Scientist: The target is the cysteine-rich CPCC domain-containing protein from Chryseobacterium.

Target sequence: MTVFGSTKELNPCPCCNFKTIFEKGNYQICPVCFWEDDGNTDDMKTSSANHMTLKEAKENFKSKGAISDQFLKFVDKESEVKYYKNNYL

Starting nanobody, numbered sequentially: QVQLVESGGGLVQAGGSLRLSCAASGSISNIKILGWYRQAPGKERELVAAIINGVRTVYADSVKGRFTISRDNAKNTVYLQMNSLKPEDTAVYYCNFFRSSGGRPPGDPYDYWGKGTPVTVSS

Here is the predicted structure of the unmutated complex.
Amino acid sequence: MTVFGSTKELNPCPCCNFKTIFEKGNYQICPVCFWEDDGNTDDMKTSSANHMTLKEAKENFKSKGAISDQFLKFVDKESEVKYYKNNYL
Amino acid sequence: QVQLVESGGGLVQAGGSLRLSCAASGSISNIKILGWYRQAPGKERELVAAIINGVRTVYADSVKGRFTISRDNAKNTVYLQMNSLKPEDTAVYYCNFFRSSGGRPPGDPYDYWGKGTPVTVSS
Repeated sequence: MTVFGSTKELNPCPCCNFKTIFEKGNYQICPVCFWEDDGNTDDMKTSSANHMTLKEAKENFKSKGAISDQFLKFVDKESEVKYYKNNYL
Repeated sequence: QVQLVESGGGLVQAGGSLRLSCAASGSISNIKILGWYRQAPGKERELVAAIINGVRTVYADSVKGRFTISRDNAKNTVYLQMNSLKPEDTAVYYCNFFRSSGGRPPGDPYDYWGKGTPVTVSS
């Protein structure tokens, strides 16, 4: 989704910042990094859904392309042609 | 607790087809990953096909165009249609599902495996 809105826009994933989440905090899984969105946005809080802190998940995505090794084969490698990255800071 | 039971394996000639079934004792509607894996003797277990987020499918390069994964939520069953079978497809096939945390009953595991169904493809 771009700046020209529909009636509902995708929300940024807390881990990778791509706009992939339809309903925040509802355990939807980001296809880009495989973060399960449990509503946590605190970098230092351990996510029970993901079994790591959000900071750890961000670091793993940056270095290897998913929140953990076990999900690398399941992430959508066409992410940048399918999804928009959130430009807001 | 959910149990997974595979069926449909057996002996088949090269070029033939088989359909594997994986029946679950509970709902598969909220599963993060529904997958088929295989393990040939002396090799590591490898991914064959998966359904991710209930909508997106992935396939190993070696099976693309020949195998199709599908599901029937009403029957709590995942299928693997295997066409144009080759001797190198010979393996024990396992179904696996990995649950999301949303709606997971307390104490249930995230990761479930079936016991496997052997497939032998003769030349």

Colleague: Every structure and every verdict on binding here comes from computation, not measurement.

Scientist: The first trial is Arg56→His/Val58→Phe, in the binder's CDR2. What happens?

Colleague: Predicted binding is essentially unchanged, so the starting design remains the parent. Arg56 hydrogen-bonds to the backbone of target Phe74 and lies against Asp76. In a shifted pose, histidine meets target Pro31 and Tyr83 instead, while Phe58 takes over the Asp76 contact. The new contacts may offset those lost.

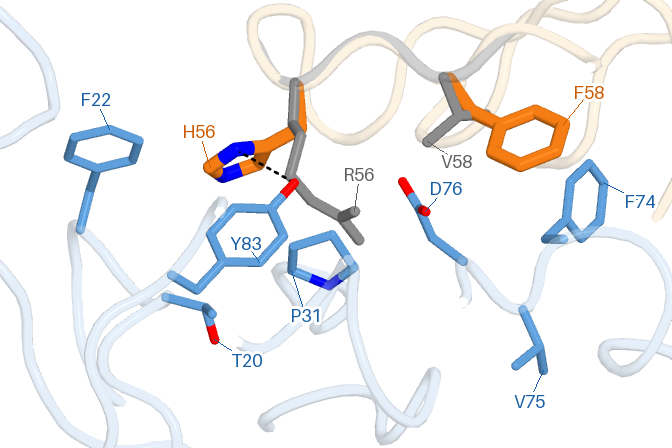
Arg56→His/Val58→Phe near target Phe74, Asp76 and Tyr83, with the old binder overlaid on the new pose, old side chains gray, new ones orange and target residues blue. Throughout, dashed lines are the polar contacts of just the one model drawn; the text follows the consensus of the predictions, so the two can differ.

Scientist: What about Ile52→Leu/Gly102→Phe, in CDR2 and CDR3?

Colleague: A predicted loss. In the parent, Ile52 rests on target Phe34, and Gly102 only grazes target Tyr27 and Glu36. The variant has no reliable pose, so its contacts can't tell us which mutation matters.

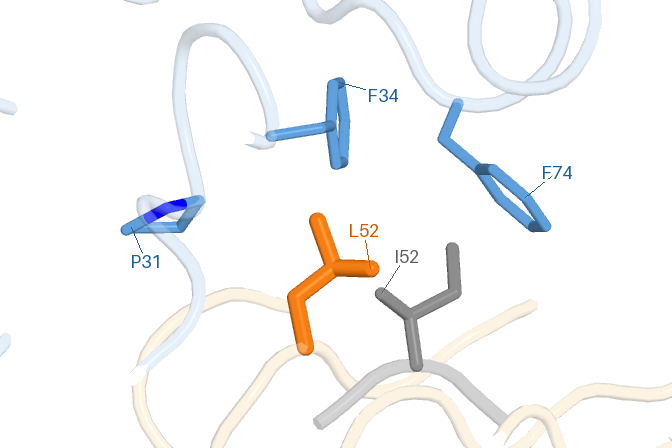
Ile52→Leu with target Pro31, Phe34 and Phe74.

Scientist: And Val55→Asp/Tyr110→Asp, in the same two loops?

Colleague: That gives a large predicted gain and becomes the parent. Tyr110 hardly reaches target His51, whereas aspartate, a compact acceptor, hydrogen-bonds to it. Binder Lys32 also gains contact with target Phe71, and binder Ser100 bonds to target Glu36. Position 55 makes no lasting contact either way, though this trial can't divide the credit.

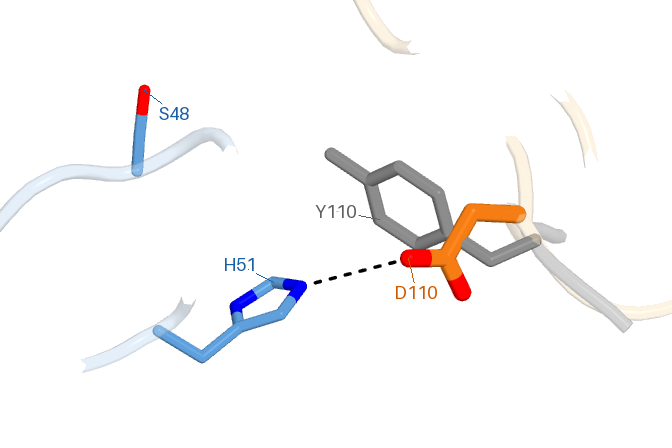
Tyr110→Asp beside target Ser48 and His51.

Scientist: What does Ile33→Phe do in CDR1?

Colleague: It is predicted to bind far worse. Ile33 nestles against three target aromatics, Phe34, Phe71 and Phe74. Phenylalanine adopts a different pose, touching target Ile29 and keeping only Phe71 of that group. The cluster seems to suit a compact branched side chain better than another ring.

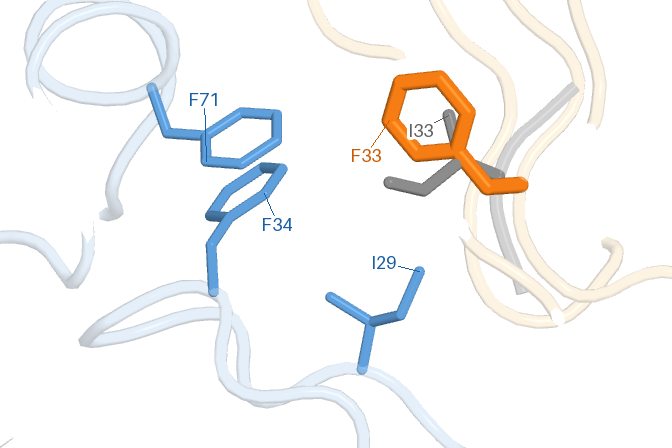
Ile33→Phe with target Ile29, Phe34 and Phe71, the old binder overlaid on the new pose.

Scientist: How does Ser101→Asn/Gly102→Phe fare in CDR3?

Colleague: Predicted binding is worse. Like serine, Asn101 touches target Tyr27 and Ala49 and bonds through its backbone to Glu36. It adds a hydrogen bond to the backbone of target Ser48, and Phe102 settles against Tyr27. The contacts look richer, so they don't explain the loss.

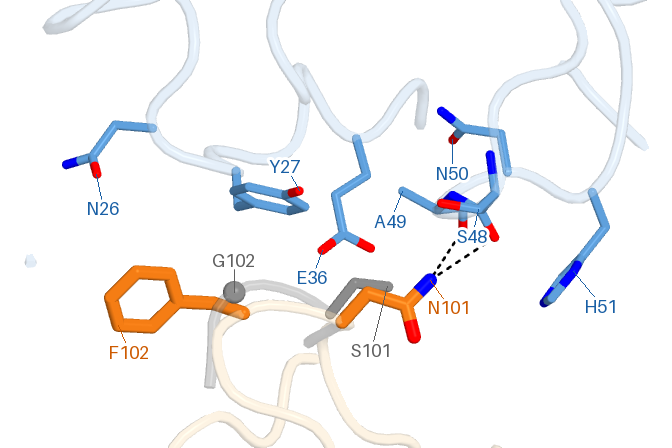
Ser101→Asn/Gly102→Phe among target Tyr27, Glu36, Ser48 and Ala49.

Scientist: And Gly102→Ser alone?

Colleague: A large predicted loss. Glycine skims target Tyr27 and Glu36, but serine finds no stable partner, and the pose moves. Binder Ser101 loses its contacts with those same two residues, while binder Pro105 and Pro106 meet target Gln70. In this parent, the loop may rely on glycine's backbone freedom.

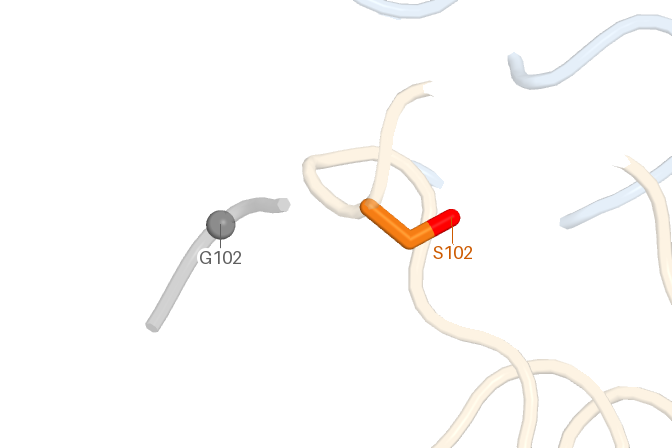
Gly102→Ser, with the old binder overlaid on the new pose and no target residue near enough to draw.

Scientist: What comes of Asn53→Asp/Ser100→Arg, in CDR2 and CDR3?

Colleague: The pair is predicted to bind worse. Asp53 keeps asparagine's contact with target Ile29 and adds a bond to its backbone. Arg100 replaces serine's hydrogen bond to target Glu36 with a salt bridge and reaches Phe34, Asn50 and Phe71. But binder Lys32 loses its own Glu36 salt bridge and its contacts with Phe34 and Phe71. Arginine may simply displace a well-placed lysine.

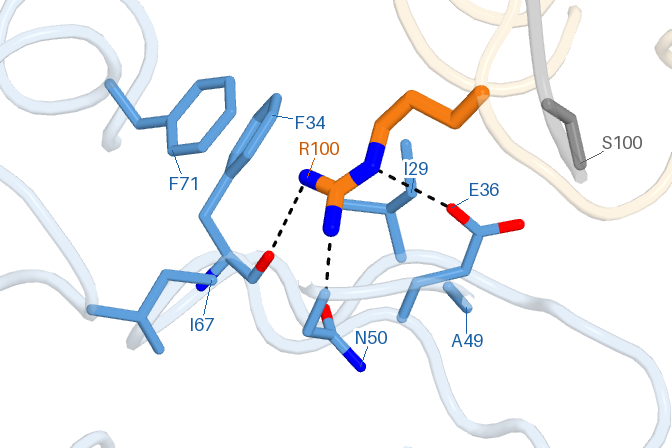
Ser100→Arg with target Phe34, Glu36, Asn50 and Phe71.

Scientist: Next is Ile52→Pro/Ser101→His.

Colleague: Predicted binding falls sharply. Proline keeps isoleucine's contacts with target Phe34 and Phe74. His101 retains target Ala49 and the backbone bond to Glu36, but loses Tyr27. That seems little for so large a drop. Proline might strain CDR2, though neither mutation is isolated.

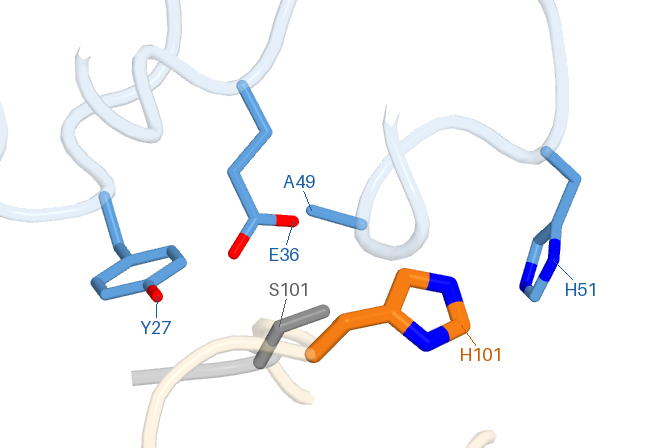
Ser101→His near target Tyr27, Glu36 and Ala49.

Scientist: What about Arg56→Met?

Colleague: The predicted loss is large. Methionine is long but uncharged, and its side chain can't donate arginine's hydrogen bond to the backbone of target Phe74. It leaves Asp76 for target Pro31 and Ser79, and binder Asp110 loses its bond to target His51. Arginine probably helps hold the pose, with nothing here making up for it as the first trial's new contacts may have.

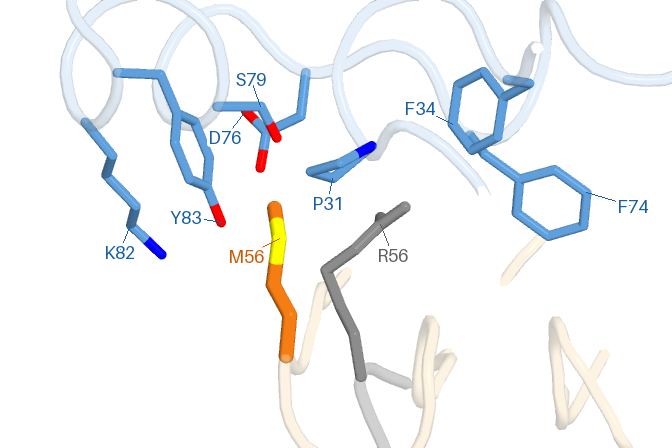
Arg56→Met with target Pro31, Phe74, Asp76 and Ser79.

Scientist: And Asn53→Thr/Gly102→Ser/Pro105→Leu?

Colleague: This is predicted to bind better, and all three mutations enter the parent. Thr53 lies against target Ile29 as asparagine did, with a methyl group that may suit that nonpolar neighbor. Ser102 now rests on target Tyr27, while CDR3 position 105 has no persistent contact before or after. Since Gly102→Ser alone was a large predicted loss, its effect depends on context. Removing the proline might let the loop accommodate it.

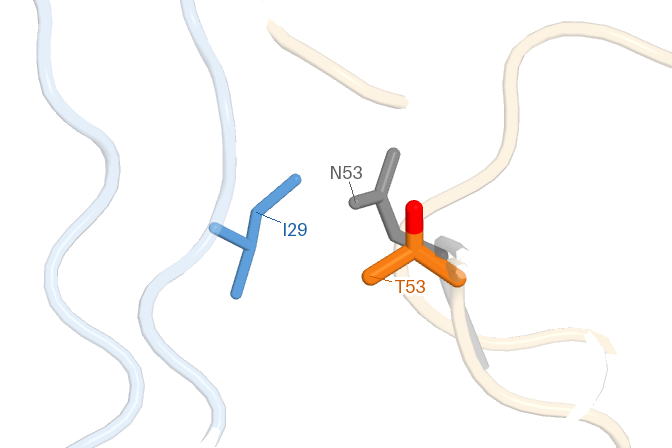
Asn53→Thr beside target Ile29.

Scientist: How about Thr53→Phe/Arg56→Glu/Asp110→Glu?

Colleague: The trio is predicted to bind much worse. The pose shifts, and Phe53 leaves target Ile29 for Phe22 and Gln28. Reversing the charge at 56 trades the Phe74 backbone bond and a salt bridge with target Asp76 for bonds to target Lys82 and Tyr83. Glu110 still bonds to target His51, but binder Lys32 and Ile33 both lose target Phe34. Repulsion from Asp76 could contribute.

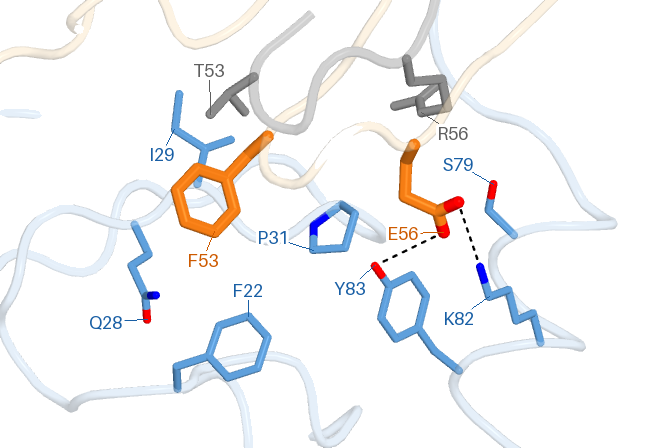
Thr53→Phe/Arg56→Glu with target Phe22, Gln28, Lys82 and Tyr83.

Scientist: What does Lys32→Arg/Asp110→Tyr give?

Colleague: A steep predicted loss. Lys32, in CDR1, lies across target Ile29, Phe34 and Phe71 and forms a salt bridge with Glu36. Arginine keeps only Ile29 and bonds to the backbone of target Tyr27, so equal charge doesn't preserve the arrangement. Tyr110 just brushes target Ala49 and His51, without aspartate's hydrogen bond.

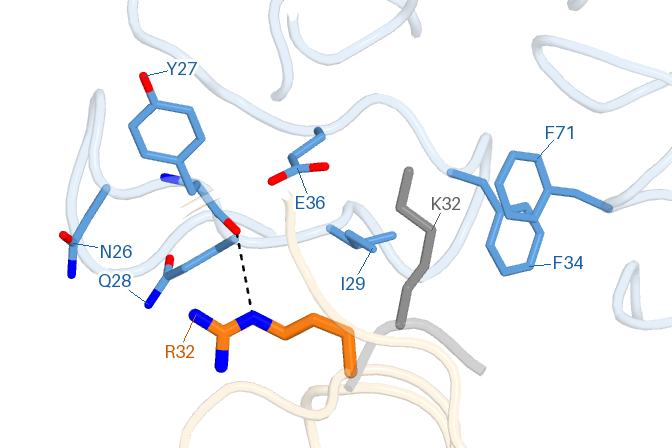
Lys32→Arg among target Tyr27, Ile29, Phe34, Glu36 and Phe71.

Scientist: And Asp110→Tyr by itself?

Colleague: It is predicted to bind worse, though less drastically. Tyrosine touches target His51 without hydrogen-bonding to it. The contacts of binder Lys32 with target Phe71 and binder Ser100 with target Glu36 vanish too, the same ones that arrived with Asp110. This supports a role for aspartate and suggests that Arg32 added its own cost in the previous trial.

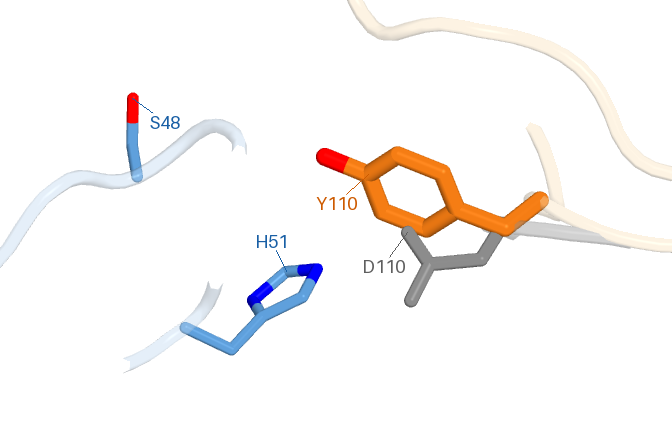
Asp110→Tyr beside target Ser48 and His51.

Scientist: What happens with Ile31→Phe in CDR1?

Colleague: A predicted gain, and it becomes the parent. Isoleucine scarcely touches target Ile29, and phenylalanine has no consistent target contact. Over in CDR3, Ser101 gains a hydrogen bond to the backbone of target Ala49. Any benefit seems indirect, perhaps through loop positioning, and the contacts don't show how.

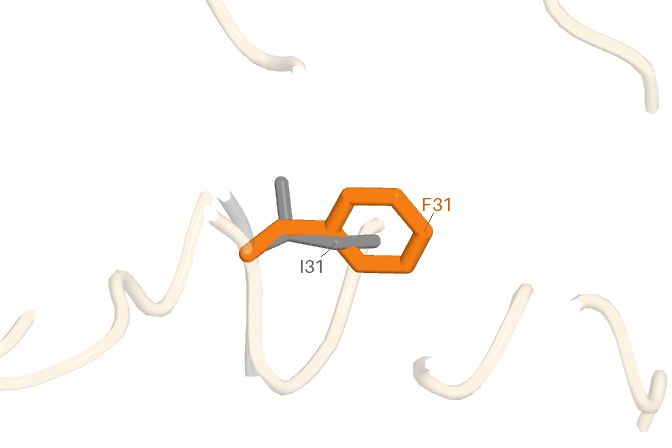
Ile31→Phe, with no target residue near enough to draw.

Scientist: And Arg56→Leu/Ser100→Asn/Arg104→His?

Colleague: The predicted loss is large, and no dependable pose emerges. In the parent, Arg56 engages target Phe74 and Asp76, Ser100 bonds to target Glu36, and CDR3's Arg104 bonds to the backbone of target Ser48. Three polar attachments change together, so none can be singled out.

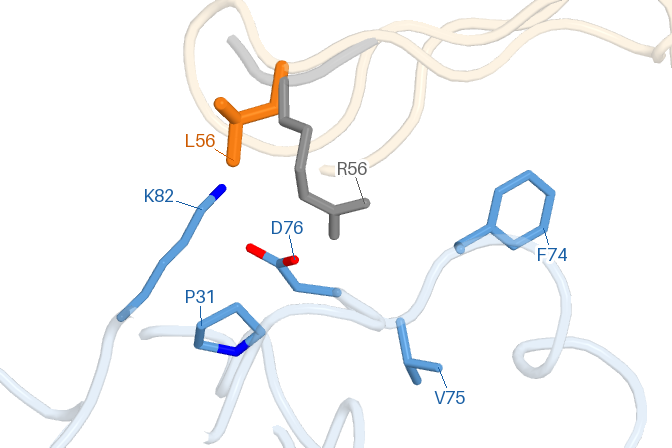
Arg56→Leu near target Phe74 and Asp76, the variant overlaid on the parent's pose.

Scientist: How does Ile33→Leu/Ser100→Asn do?

Colleague: Far worse, by prediction. Leucine keeps target Phe71 and Phe74 but loses Phe34. Asn100 leaves target Glu36 for Ile29 and the backbone of Tyr27, and binder Ser101 loses its bond to target Ala49. Both mutations look conservative, yet each gives up a contact that may depend on exact shape.

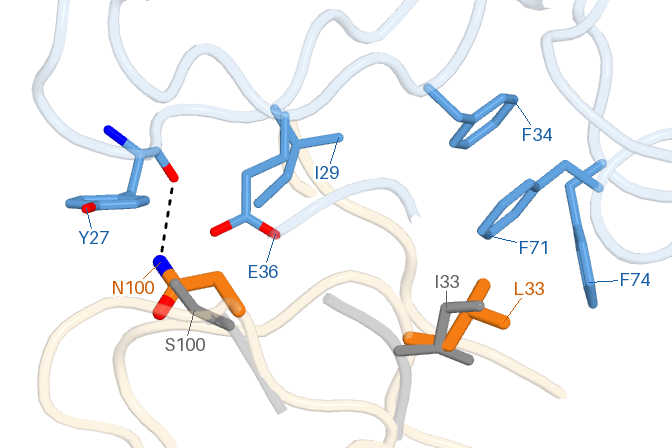
Ile33→Leu/Ser100→Asn with target Tyr27, Ile29, Phe34, Glu36, Phe71 and Phe74.

Scientist: What about Ile33→Trp?

Colleague: That brings a large predicted loss and no trustworthy pose. Tryptophan is probably too bulky for the space isoleucine fills among target Phe34, Phe71 and Phe74, consistent with the phenylalanine trial.

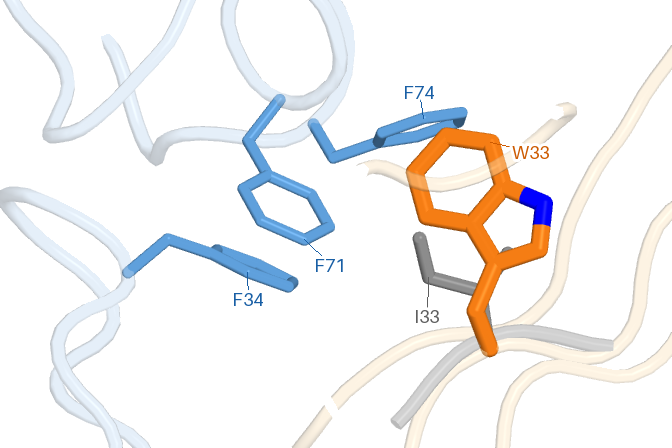
Ile33→Trp with target Phe34, Phe71 and Phe74, the variant overlaid on the parent's pose.

Scientist: And Ile33→Met/Thr53→Met/Asp110→Leu?

Colleague: It is predicted to bind far worse, with its placement uncertain. Flexible methionines replace the branched residues facing the target's aromatic cluster and Ile29, and leucine's side chain can't hydrogen-bond to target His51 as aspartate does. Any of these could contribute.

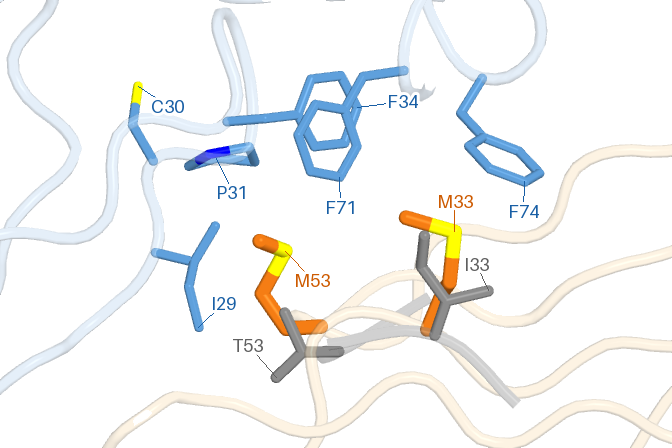
Ile33→Met/Thr53→Met near target Ile29, Phe34, Phe71 and Phe74.

Scientist: What does Thr53→Phe/Ser100→Leu do?

Colleague: Predicted binding drops steeply. Phe53 extends threonine's contact with target Ile29 to Cys30, Pro31 and Phe34. Leu100 also meets Ile29 but can't keep serine's bond to target Glu36, and binder Ser101 loses target Tyr27. The added nonpolar contact apparently fails to compensate.

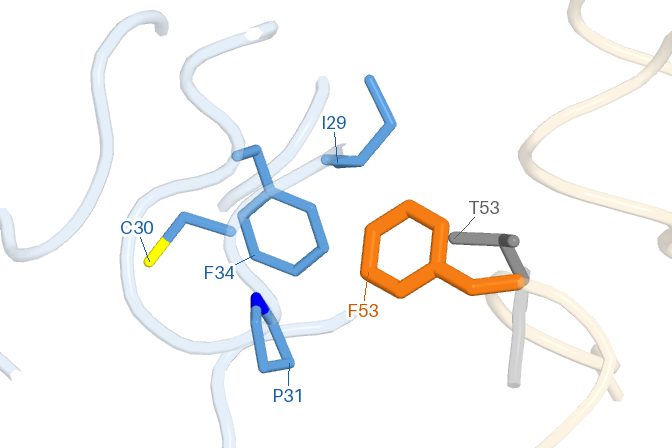
Thr53→Phe with target Ile29, Cys30, Pro31 and Phe34.

Scientist: Which design is best overall?

Colleague: The one carrying Ile31→Phe/Asn53→Thr/Val55→Asp/Gly102→Ser/Pro105→Leu/Tyr110→Asp. It is predicted to bind far better than the start, with a confidently modelled interface.

Final sequence: QVQLVESGGGLVQAGGSLRLSCAASGSISNFKILGWYRQAPGKERELVAAIITGDRTVYADSVKGRFTISRDNAKNTVYLQMNSLKPEDTAVYYCNFFRSSSGRLPGDPDDYWGKGTPVTVSS

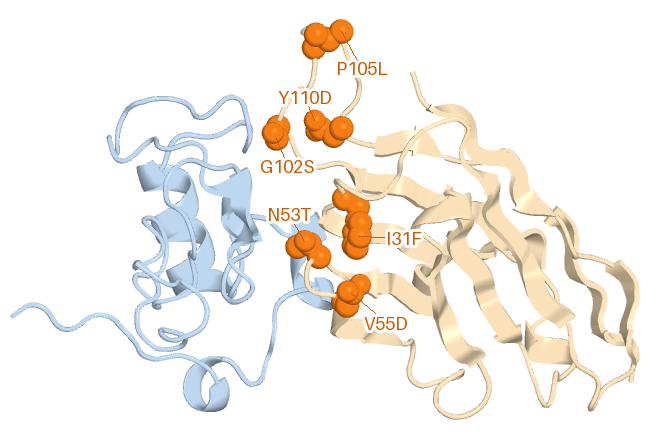
The whole final complex, with the target pale blue, the binder pale orange and side chains that differ from the start as orange spheres.

Scientist: So what does this target want from a binder?

Colleague: The predictions favor a closely fitted nonpolar core against target Phe34 and the helical Phe71 and Phe74. Binder Ile33 touches all three, supported by Ile52, Ala50, Phe98 and framework Leu47. Beside it, small Thr53 meets target Ile29.

Around that core, they favor precisely placed polar groups. Binder Lys32 pairs with target Glu36, which also takes hydrogen bonds from binder Ser100 and Ser101. Binder Arg56 holds target Asp76 and the Phe74 backbone, Arg104 reaches the backbone of target Ser48, and Asp110 bonds to target His51. Binder Phe31 is favored without steady contact, and Ser102 is tolerated alongside Thr53 and Leu105.

They argue against aromatic bulk at binder position 33, methionine at 56 and tyrosine at 110. Larger residues at 100 and 101 and arginine at 32 also look unfavorable, though these appear only in combinations. Above all, avoid adding contacts at the expense of those already made with the target's aromatic cluster and Glu36.